# Fitting a minibinder to a methionine-rich enzyme surface

The target, a subunit of a meta-cleavage enzyme from Pseudomonadota, presented a mixed surface: flexible methionines and other nonpolar side chains lay among histidines, tyrosines and charged groups. A binder had to cover the oily patches while accommodating their polar neighbours. All structures and binding outcomes here were computed, and no binder was made or assayed.

Target sequence: MARYEVDRLIQDMSKKEGLIGRVIDTPSDVFEEYGLTPPERTALLEGTPQALASIGVHPILQMHYLMYKNPEMATHVSIKDYSDMLKGGA

Starting 69-residue minibinder: SNVSEEEAYAILFEAMAAAVKNGGRGYRKIFDRVARKHGLSPSDKRRIRRGFLSHLPTLRAIVKYRRSQ

Predicted starting complex, target first:
């Protein structure tokens, strides 16, 4: 599973006015505000299903994020990639 | 249910992407077309439709953002 801060950011993007634009245009400030780690920031900037899965982002949240960042990739989100990350843990 | 959870999410994502591409318009018809394409059983169709409709607020947010571009 992704850390709470990552999940919160992605959920907030659909709720907080202007946050989508900030994540797209000035992401470093947002990532600092949410206290994201370097691997998490790299994955969100890359914006692929595989990168998001690598930090444990749930497929639903991957789809949400990708619809903003990289819409062509949103249909390539796979629950299997996420399930592989969850098999070994709680 | 005949489809796996993975298949159900893939179908839901396909319908979402198609609805976004159409500006959020006609999303029920779009979902029905996608469901028919995949040959969903009535029970799978009801389950996946419920999930799809639960994401309408996100669909609206995406459409709103894309219009502001």
């Amino acid at each position: 599973m992704a850390r709470y801060e990552v999940d919160r950011l992605i959920q907030d993007m659909s709720k907080k006015e202007g946050l989508i634009g900030r994540v797209i245009d000035t992401p470093s400030d947002v990532f600092e505000e949410y206290g994201l780690t370097p691997p998490e920031r790299t994955a969100l900037l890359e914006g692929t299903p595989q990168a998001l899965a690598s930090i444990g982002v749930h497929p639903i949240l991957q789809m949400h994020y990708l619809m903003y960042k990289n819409p062509e990739m949103a249909t390539h989100v796979s629950i299997k990639d996420y399930s592989d990350m969850l098999k070994g843990g709680a | 249910s005949n489809v796996s959870e993975e298949e159900a999410y893939a179908i839901l994502f396909e319908a979402m992407a198609a609805a976004v591409k159409n500006g959020g318009r006609g999303y029920r018809k779009i979902f029905d077309r996608v469901a028919r394409k995949h040959g969903l059983s009535p029970s799978d169709k009801r389950r996946i439709r419920r999930g799809f409709l639960s994401h309408l607020p996100t669909l609206r947010a995406i459409v709103k953002y894309r219009r502001s571009q």

Initially, binder helix 1 laid Tyr9, Phe13 and Met16 across a patch including target Ile60, Met63 and Ile79. On helix 3, His55 hydrogen-bonded to target His64, Ile62 met target Met67 and Tyr68, and Lys64 formed a salt bridge with target Glu17. Each mutant was built on the running best, and every change refers to the binder.

## 1. I62V

The helix 3 change I62V ranked far better than the start and became the running best. Valine, one carbon smaller, still touched target Met67 and Tyr68. Binder Met16 and Val20 now also reached target Met67, and binder His55 reached target Met63, suggesting that the shorter side chain let both helices settle closer.

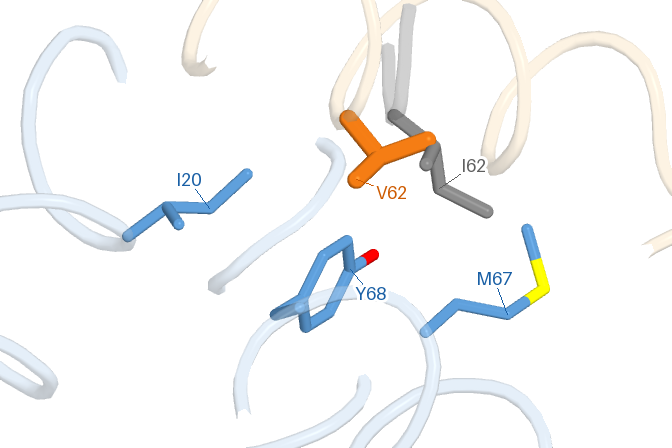
I62V beside target Ile20, Met67 and Tyr68, with the old side chain gray, the new one orange and target residues blue. Only one of the repeated predictions is pictured each time, with dashes for its possible hydrogen bonds; a bond that most other predictions lack is treated as absent in the text.

## 2. E5L and M16V

With E5L and M16V in helix 1, predicted binding was greatly reduced. Glu5 had only grazed target Ile79, whereas leucine met target Leu86 and Lys87. Val16 kept methionine's partners, target Met63 and Met67. Valine's shorter reach and poorer helix propensity may have been costly, but the changes were not separated.

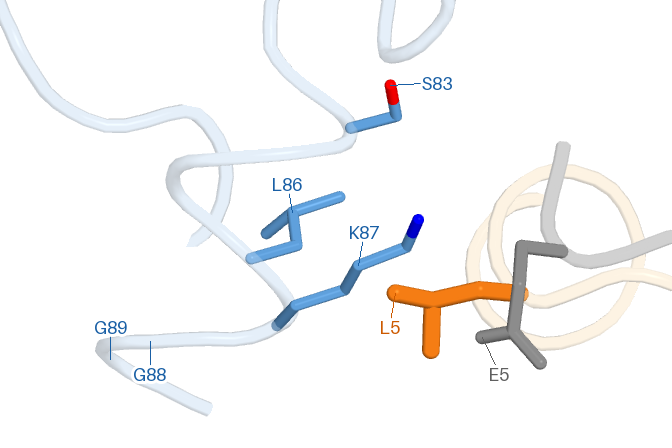
E5L near target Ser83, Leu86 and Lys87.

## 3. F13M and I30V

The mutant carrying F13M and I30V ranked better, and both changes were kept. On helix 1, Met13 retained target Met63 and exchanged target Val77 for Met67, Ala74 and Thr75. The binder shifted, its Tyr9 leaving target Ile60 and hydrogen-bonding to the backbone of target Ala74. Position 30, in helix 2, stayed off the interface, so methionine's flexibility was a plausible but unproven cause.

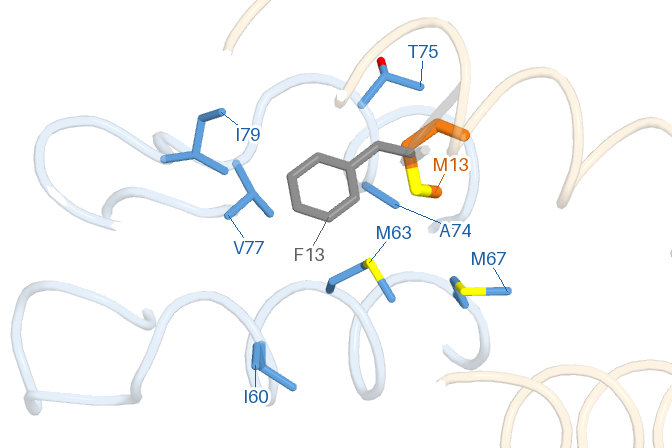
F13M among target Met63, Met67, Ala74, Thr75 and Val77.

## 4. G51Y

G51Y made the modelled interaction much weaker. The helix 3 glycine had skimmed target Met85, Lys87 and Gly88. Tyrosine rested against target Met85 and Leu86, while binder Tyr9 lost target Thr75. Despite adding contacts, the ring may have disturbed the fit of the target's tail.

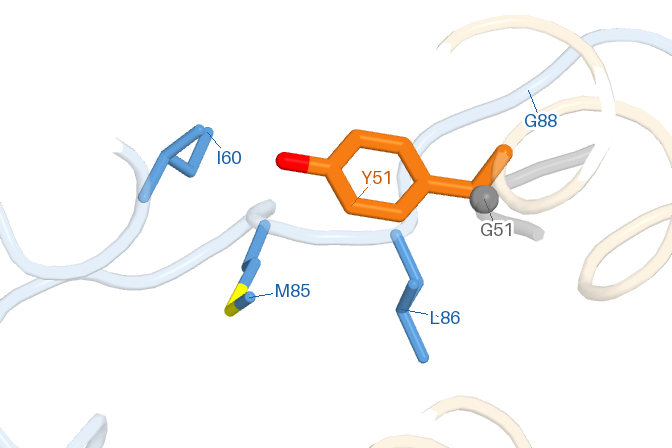
G51Y beside target Met85, Leu86 and Gly88.

## 5. M13E and R50D

Together, M13E and R50D ranked far worse. Glu13 kept target Met63 and hydrogen-bonded to target His76 and the Val77 backbone, but gave up Met67, Ala74 and Thr75. On helix 3, Asp50 lost arginine's faint contact with target Lys87 and Gly88. The new bonds may not have repaid the cost of drawing a carboxylate out of water.

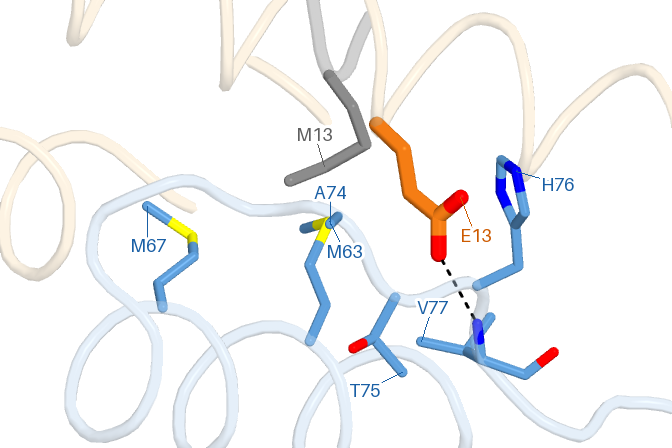
M13E with target Met63, Met67, His76 and Val77.

## 6. V62I

The reversal V62I was expected to give a much weaker binder. Isoleucine touched target Met67 and Tyr68 as valine had, but the hydrogen bond from binder Thr58 to target His64 disappeared. The extra carbon perhaps displaced the neighbouring turn of helix 3.

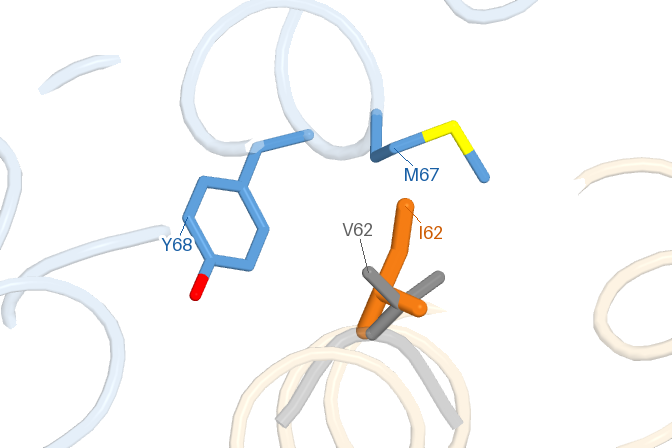
V62I against target Met67 and Tyr68.

## 7. G39N and T58A

Predicted binding was reduced by G39N with T58A. Loop position 39 made no lasting target contact in either form. Ala58 remained against target His64 and Tyr68 but lacked threonine's hydrogen bond to His64 and its contact with Met67. The binder shifted, and its Tyr9 lost the bond to target Ala74. Either the missing hydroxyl or the altered loop could have been responsible.

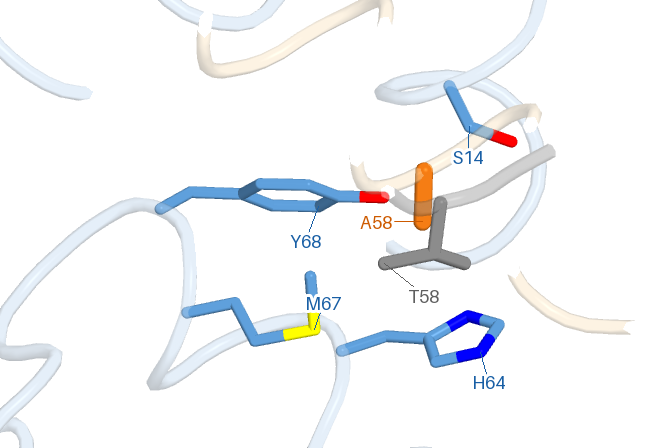
T58A near target His64, Met67 and Tyr68.

## 8. R50A and G51A

The double change R50A and G51A ranked far worse. Both helix 3 positions lost their light contact with the target's tail around Lys87 and Gly88. Binder Tyr9 also lost target Thr75, and binder Met13 lost target Met67, so the cost may have arisen partly through helix 1.

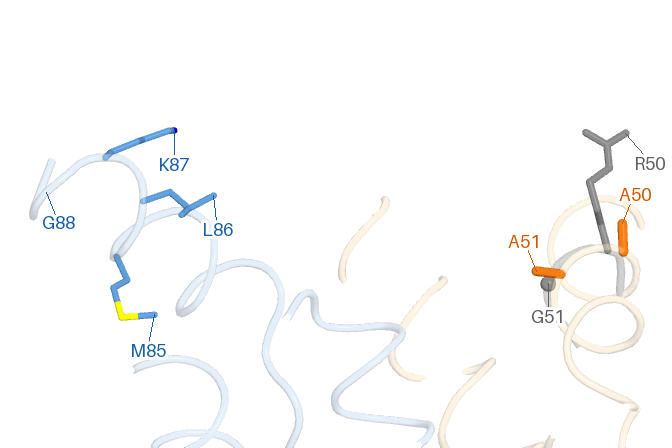
R50A and G51A with target Met85, Leu86, Lys87 and Gly88.

## 9. G51T and S54N

The modelled interaction became much weaker with G51T and S54N. Thr51 only brushed target Met85 and Leu86, and Asn54 lost serine's contact with target Gly88. Tyrosine, alanine and threonine at binder position 51 had all accompanied large setbacks, suggesting a preference for glycine, although only tyrosine was tried alone.

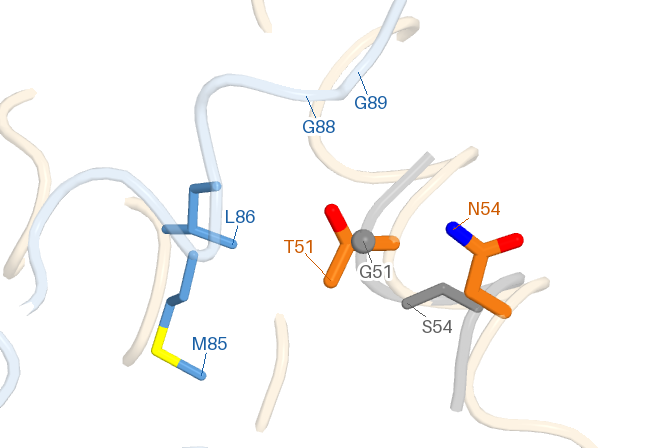
G51T and S54N near target Met85, Leu86 and Gly88.

## 10. H55S and T58A

Pairing H55S with T58A improved predicted binding, and this mutant became the running best. Ser55 kept histidine's hydrogen bond to target His64 while releasing target Met63; Ala58 again gave up threonine's bond. Binder Leu12 gained target Met63, and binder Tyr9 moved from target Ala74 and Thr75 to Pro59 and Ile60. Since T58A had ranked worse alongside G39N, the gain probably came from serine or from the two smaller helix 3 residues together.

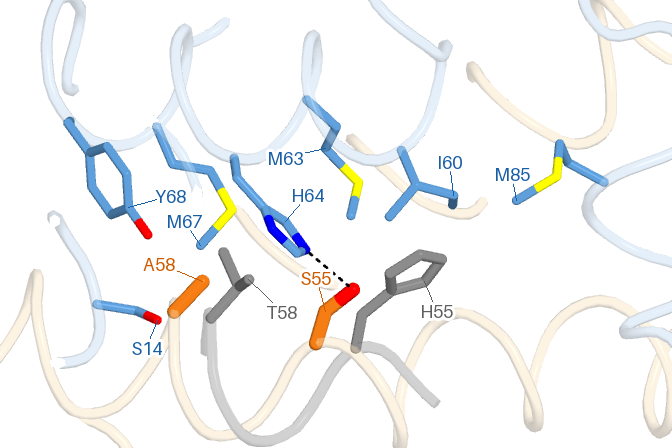
H55S and T58A around target Met63, His64, Met67 and Tyr68.

## 11. M13H and M16E

A much weaker binder was expected from M13H with M16E. His13 kept target Met63 and Met73 and exchanged Leu66 for Tyr82. Glu16 scarcely reached target Met63 and Met67, against which methionine had lain. Polar side chains probably suited this oily patch poorly.

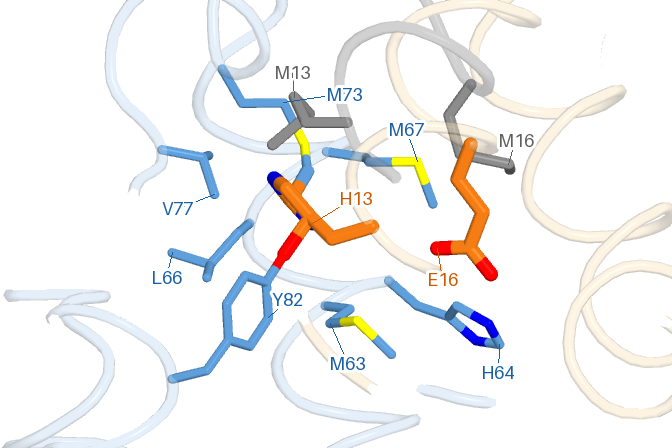
M13H and M16E among target Met63, Leu66, Met67, Met73 and Tyr82.

## 12. A61L

A61L ranked far worse. Alanine on helix 3 had sat against target Ser14, but the leucine mutant could not be placed reliably on the target. Crowding was a reasonable guess, with no dependable contacts to confirm it.

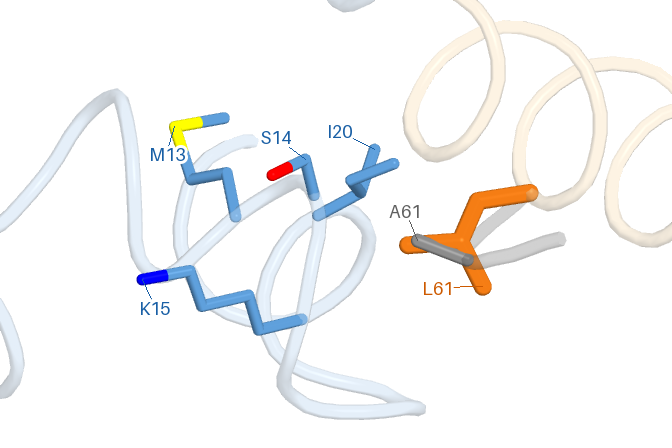
A61L near target Met13, Ser14 and Ile20.

## 13. M13F and G23E

M13F with G23E left predicted binding essentially unchanged, and neither was kept. Phe13 held target Met63 and Leu66, replacing Met73 with Val77 and Tyr82, while binder loop position 23 stayed clear of the target. In this background, either nonpolar residue appeared acceptable at position 13.

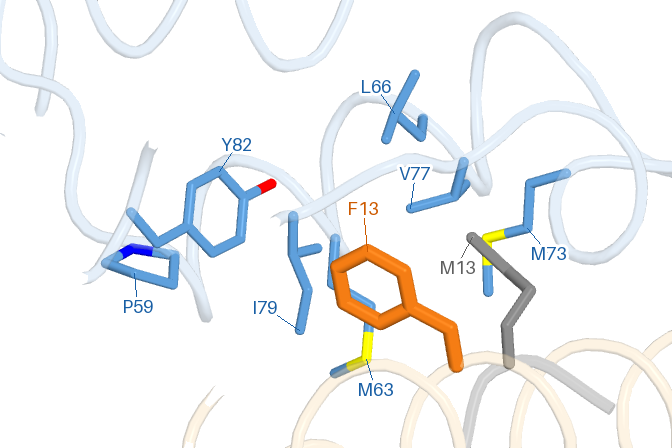
M13F with target Met63, Leu66, Met73, Val77 and Tyr82.

## 14. V20E and R50M

The V20E and R50M mutant ranked about level with the running best, which was retained. On helix 1, position 20 moved from target Met73 to Ala74, and Met50 lost arginine's hydrogen bond to the backbone of target Leu86. As the binder shifted, its Tyr9 left target Ile60 and Ile79 but bonded to the Pro59 backbone, possibly offsetting the losses.

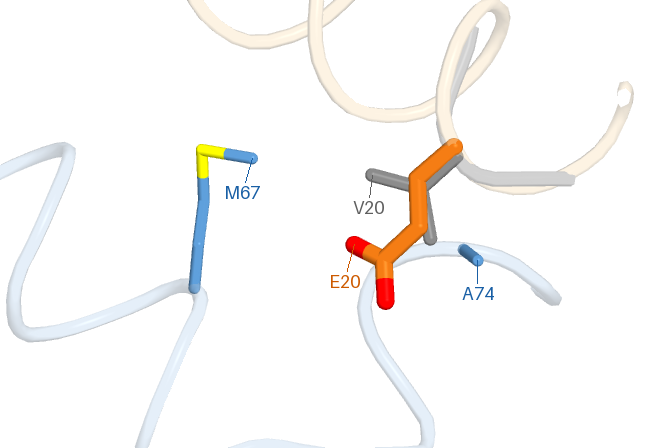
V20E near target Met67 and Ala74, with the old binder laid onto the new pose.

## 15. L12F and R47V

L12F and R47V weakened the modelled interaction. Phe12 on helix 1 met target Met63 just as leucine had, whereas Val47 on helix 3 lost arginine's contact with target Leu86. The binder moved, separating its Tyr9 from target Ile79 and its Ala17 from target Met73. Either added bulk or lost reach could have contributed.

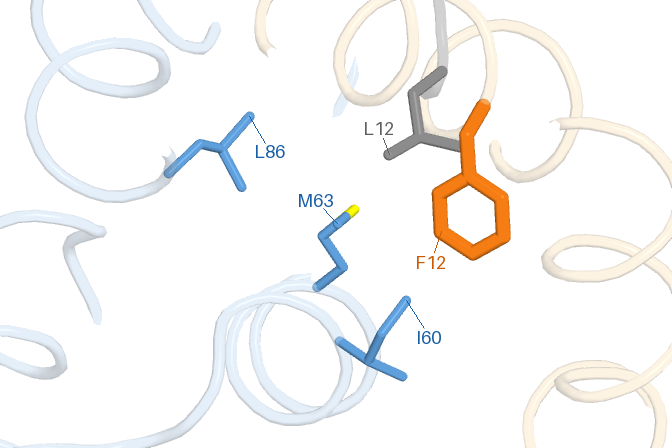
L12F beside target Ile60, Met63 and Leu86.

## 16. A17V and A61L

Predicted binding was sharply reduced when A17V accompanied A61L. The alanines had touched target Met73 and Ser14, respectively, and no trustworthy arrangement emerged for the mutant. A61L alone had done the same, so little could be learned about valine at this helix 1 position.

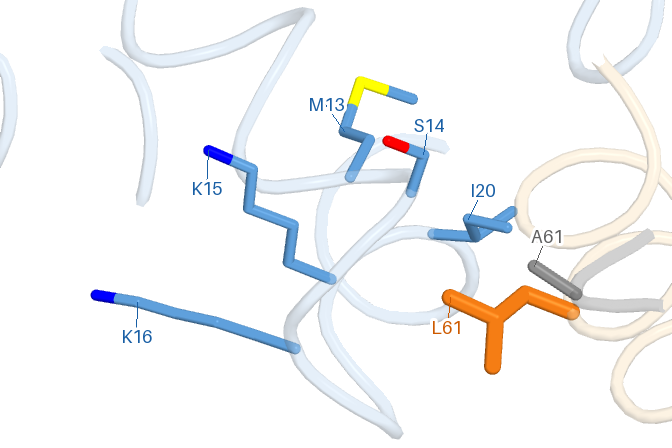
A61L with target Ser14, Lys15, Lys16 and Ile20.

## 17. S55A

The single change S55A ranked far worse. Removing the hydroxyl eliminated the hydrogen bond to target His64, leaving only glancing contacts. Binder Met13 and Ala17 also lost target Met73, and binder Val62 lost target Met67. The bond thus appeared to help position both helices.

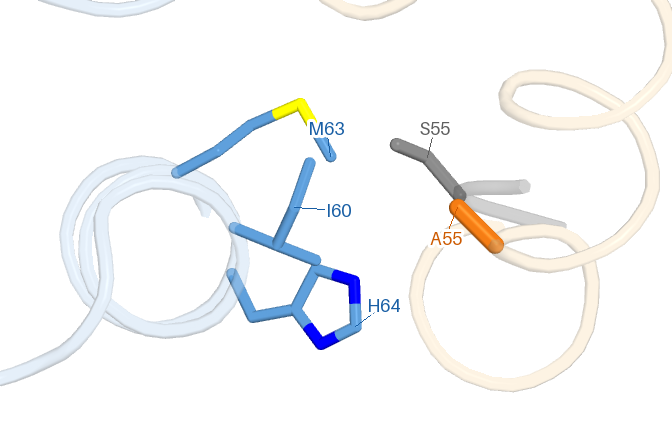
S55A beside target Ile60, Met63 and His64.

## 18. Y9F

With Y9F, the modelled interaction stayed about as strong, and tyrosine was retained. Phenylalanine kept target Pro59 and Ile60 and traded Ile79 and Leu86 for Val77. The ring seemed to matter more than its hydroxyl.

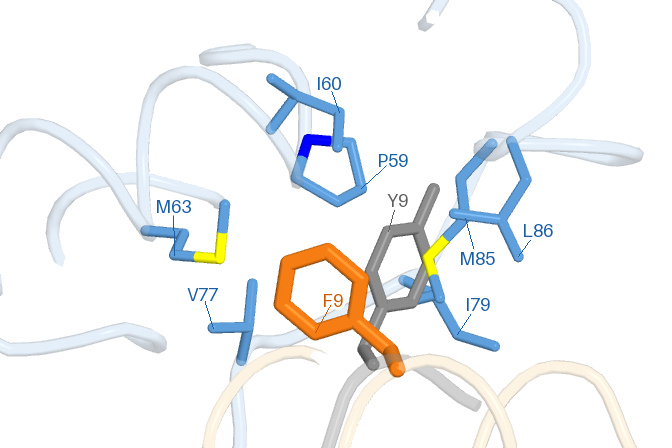
Y9F among target Pro59, Ile60, Val77, Ile79 and Leu86.

## 19. V62I

Applied to the newer running best, V62I ranked about the same and was not adopted. Isoleucine again preserved the contacts with target Met67 and Tyr68, although binder Met13 lost target Met73. The contrast with mutant 6 may have reflected the smaller residues at binder positions 55 and 58, with no Thr58 bond left to break.

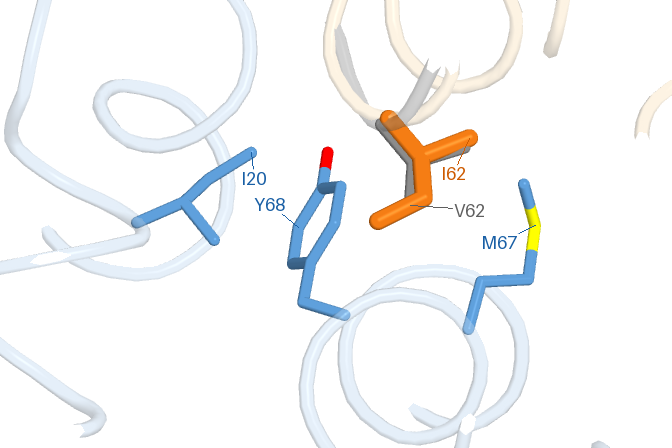
V62I near target Ile20, Met67 and Tyr68.

## The final design and the target's preferences

Mutant 10 was the best overall. It carried F13M, I30V, H55S, T58A and I62V, ranked far better than the start, and had a confidently predicted interface.

Final sequence: SNVSEEEAYAILMEAMAAAVKNGGRGYRKVFDRVARKHGLSPSDKRRIRRGFLSSLPALRAVVKYRRSQ

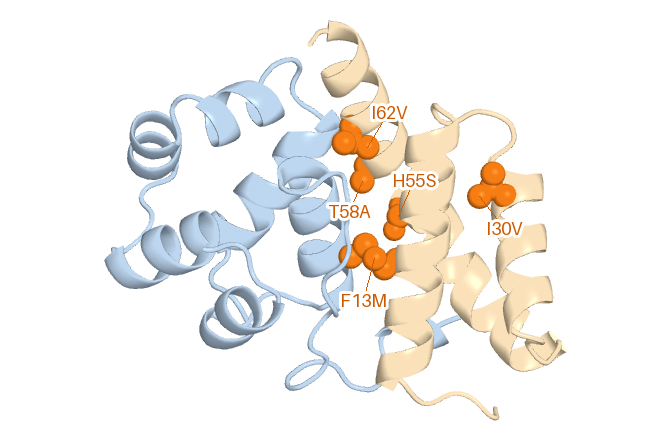
The whole final complex, with the target pale blue, the binder pale orange and side chains that differ from the start as orange spheres.

On binder helix 1, the predictions favored a nonpolar face: an aromatic ring at position 9 against target Pro59 and Ile60, with Leu12, methionine or phenylalanine at 13, and Met16 around target Met63. On helix 3, they favored a small hydrogen-bonding residue at 55 for target His64, paired with alanine at 58. Alanine suited position 61 against target Ser14, and valine was the safer choice at 62 against target Met67 and Tyr68, with isoleucine tolerated only in the later background. Binder Lys64 and Tyr65 met target Glu17 and Ile20, respectively, but were never varied.

The predictions disfavored leucine at binder position 61, loss of the Ser55 hydroxyl, and the mutants that replaced Gly51 or put polar residues at 13 and 16, although most of those last mutants carried two changes. Overall, they favored nonpolar cover for the target's methionines and compact side chains around a preserved hydrogen bond to its His64.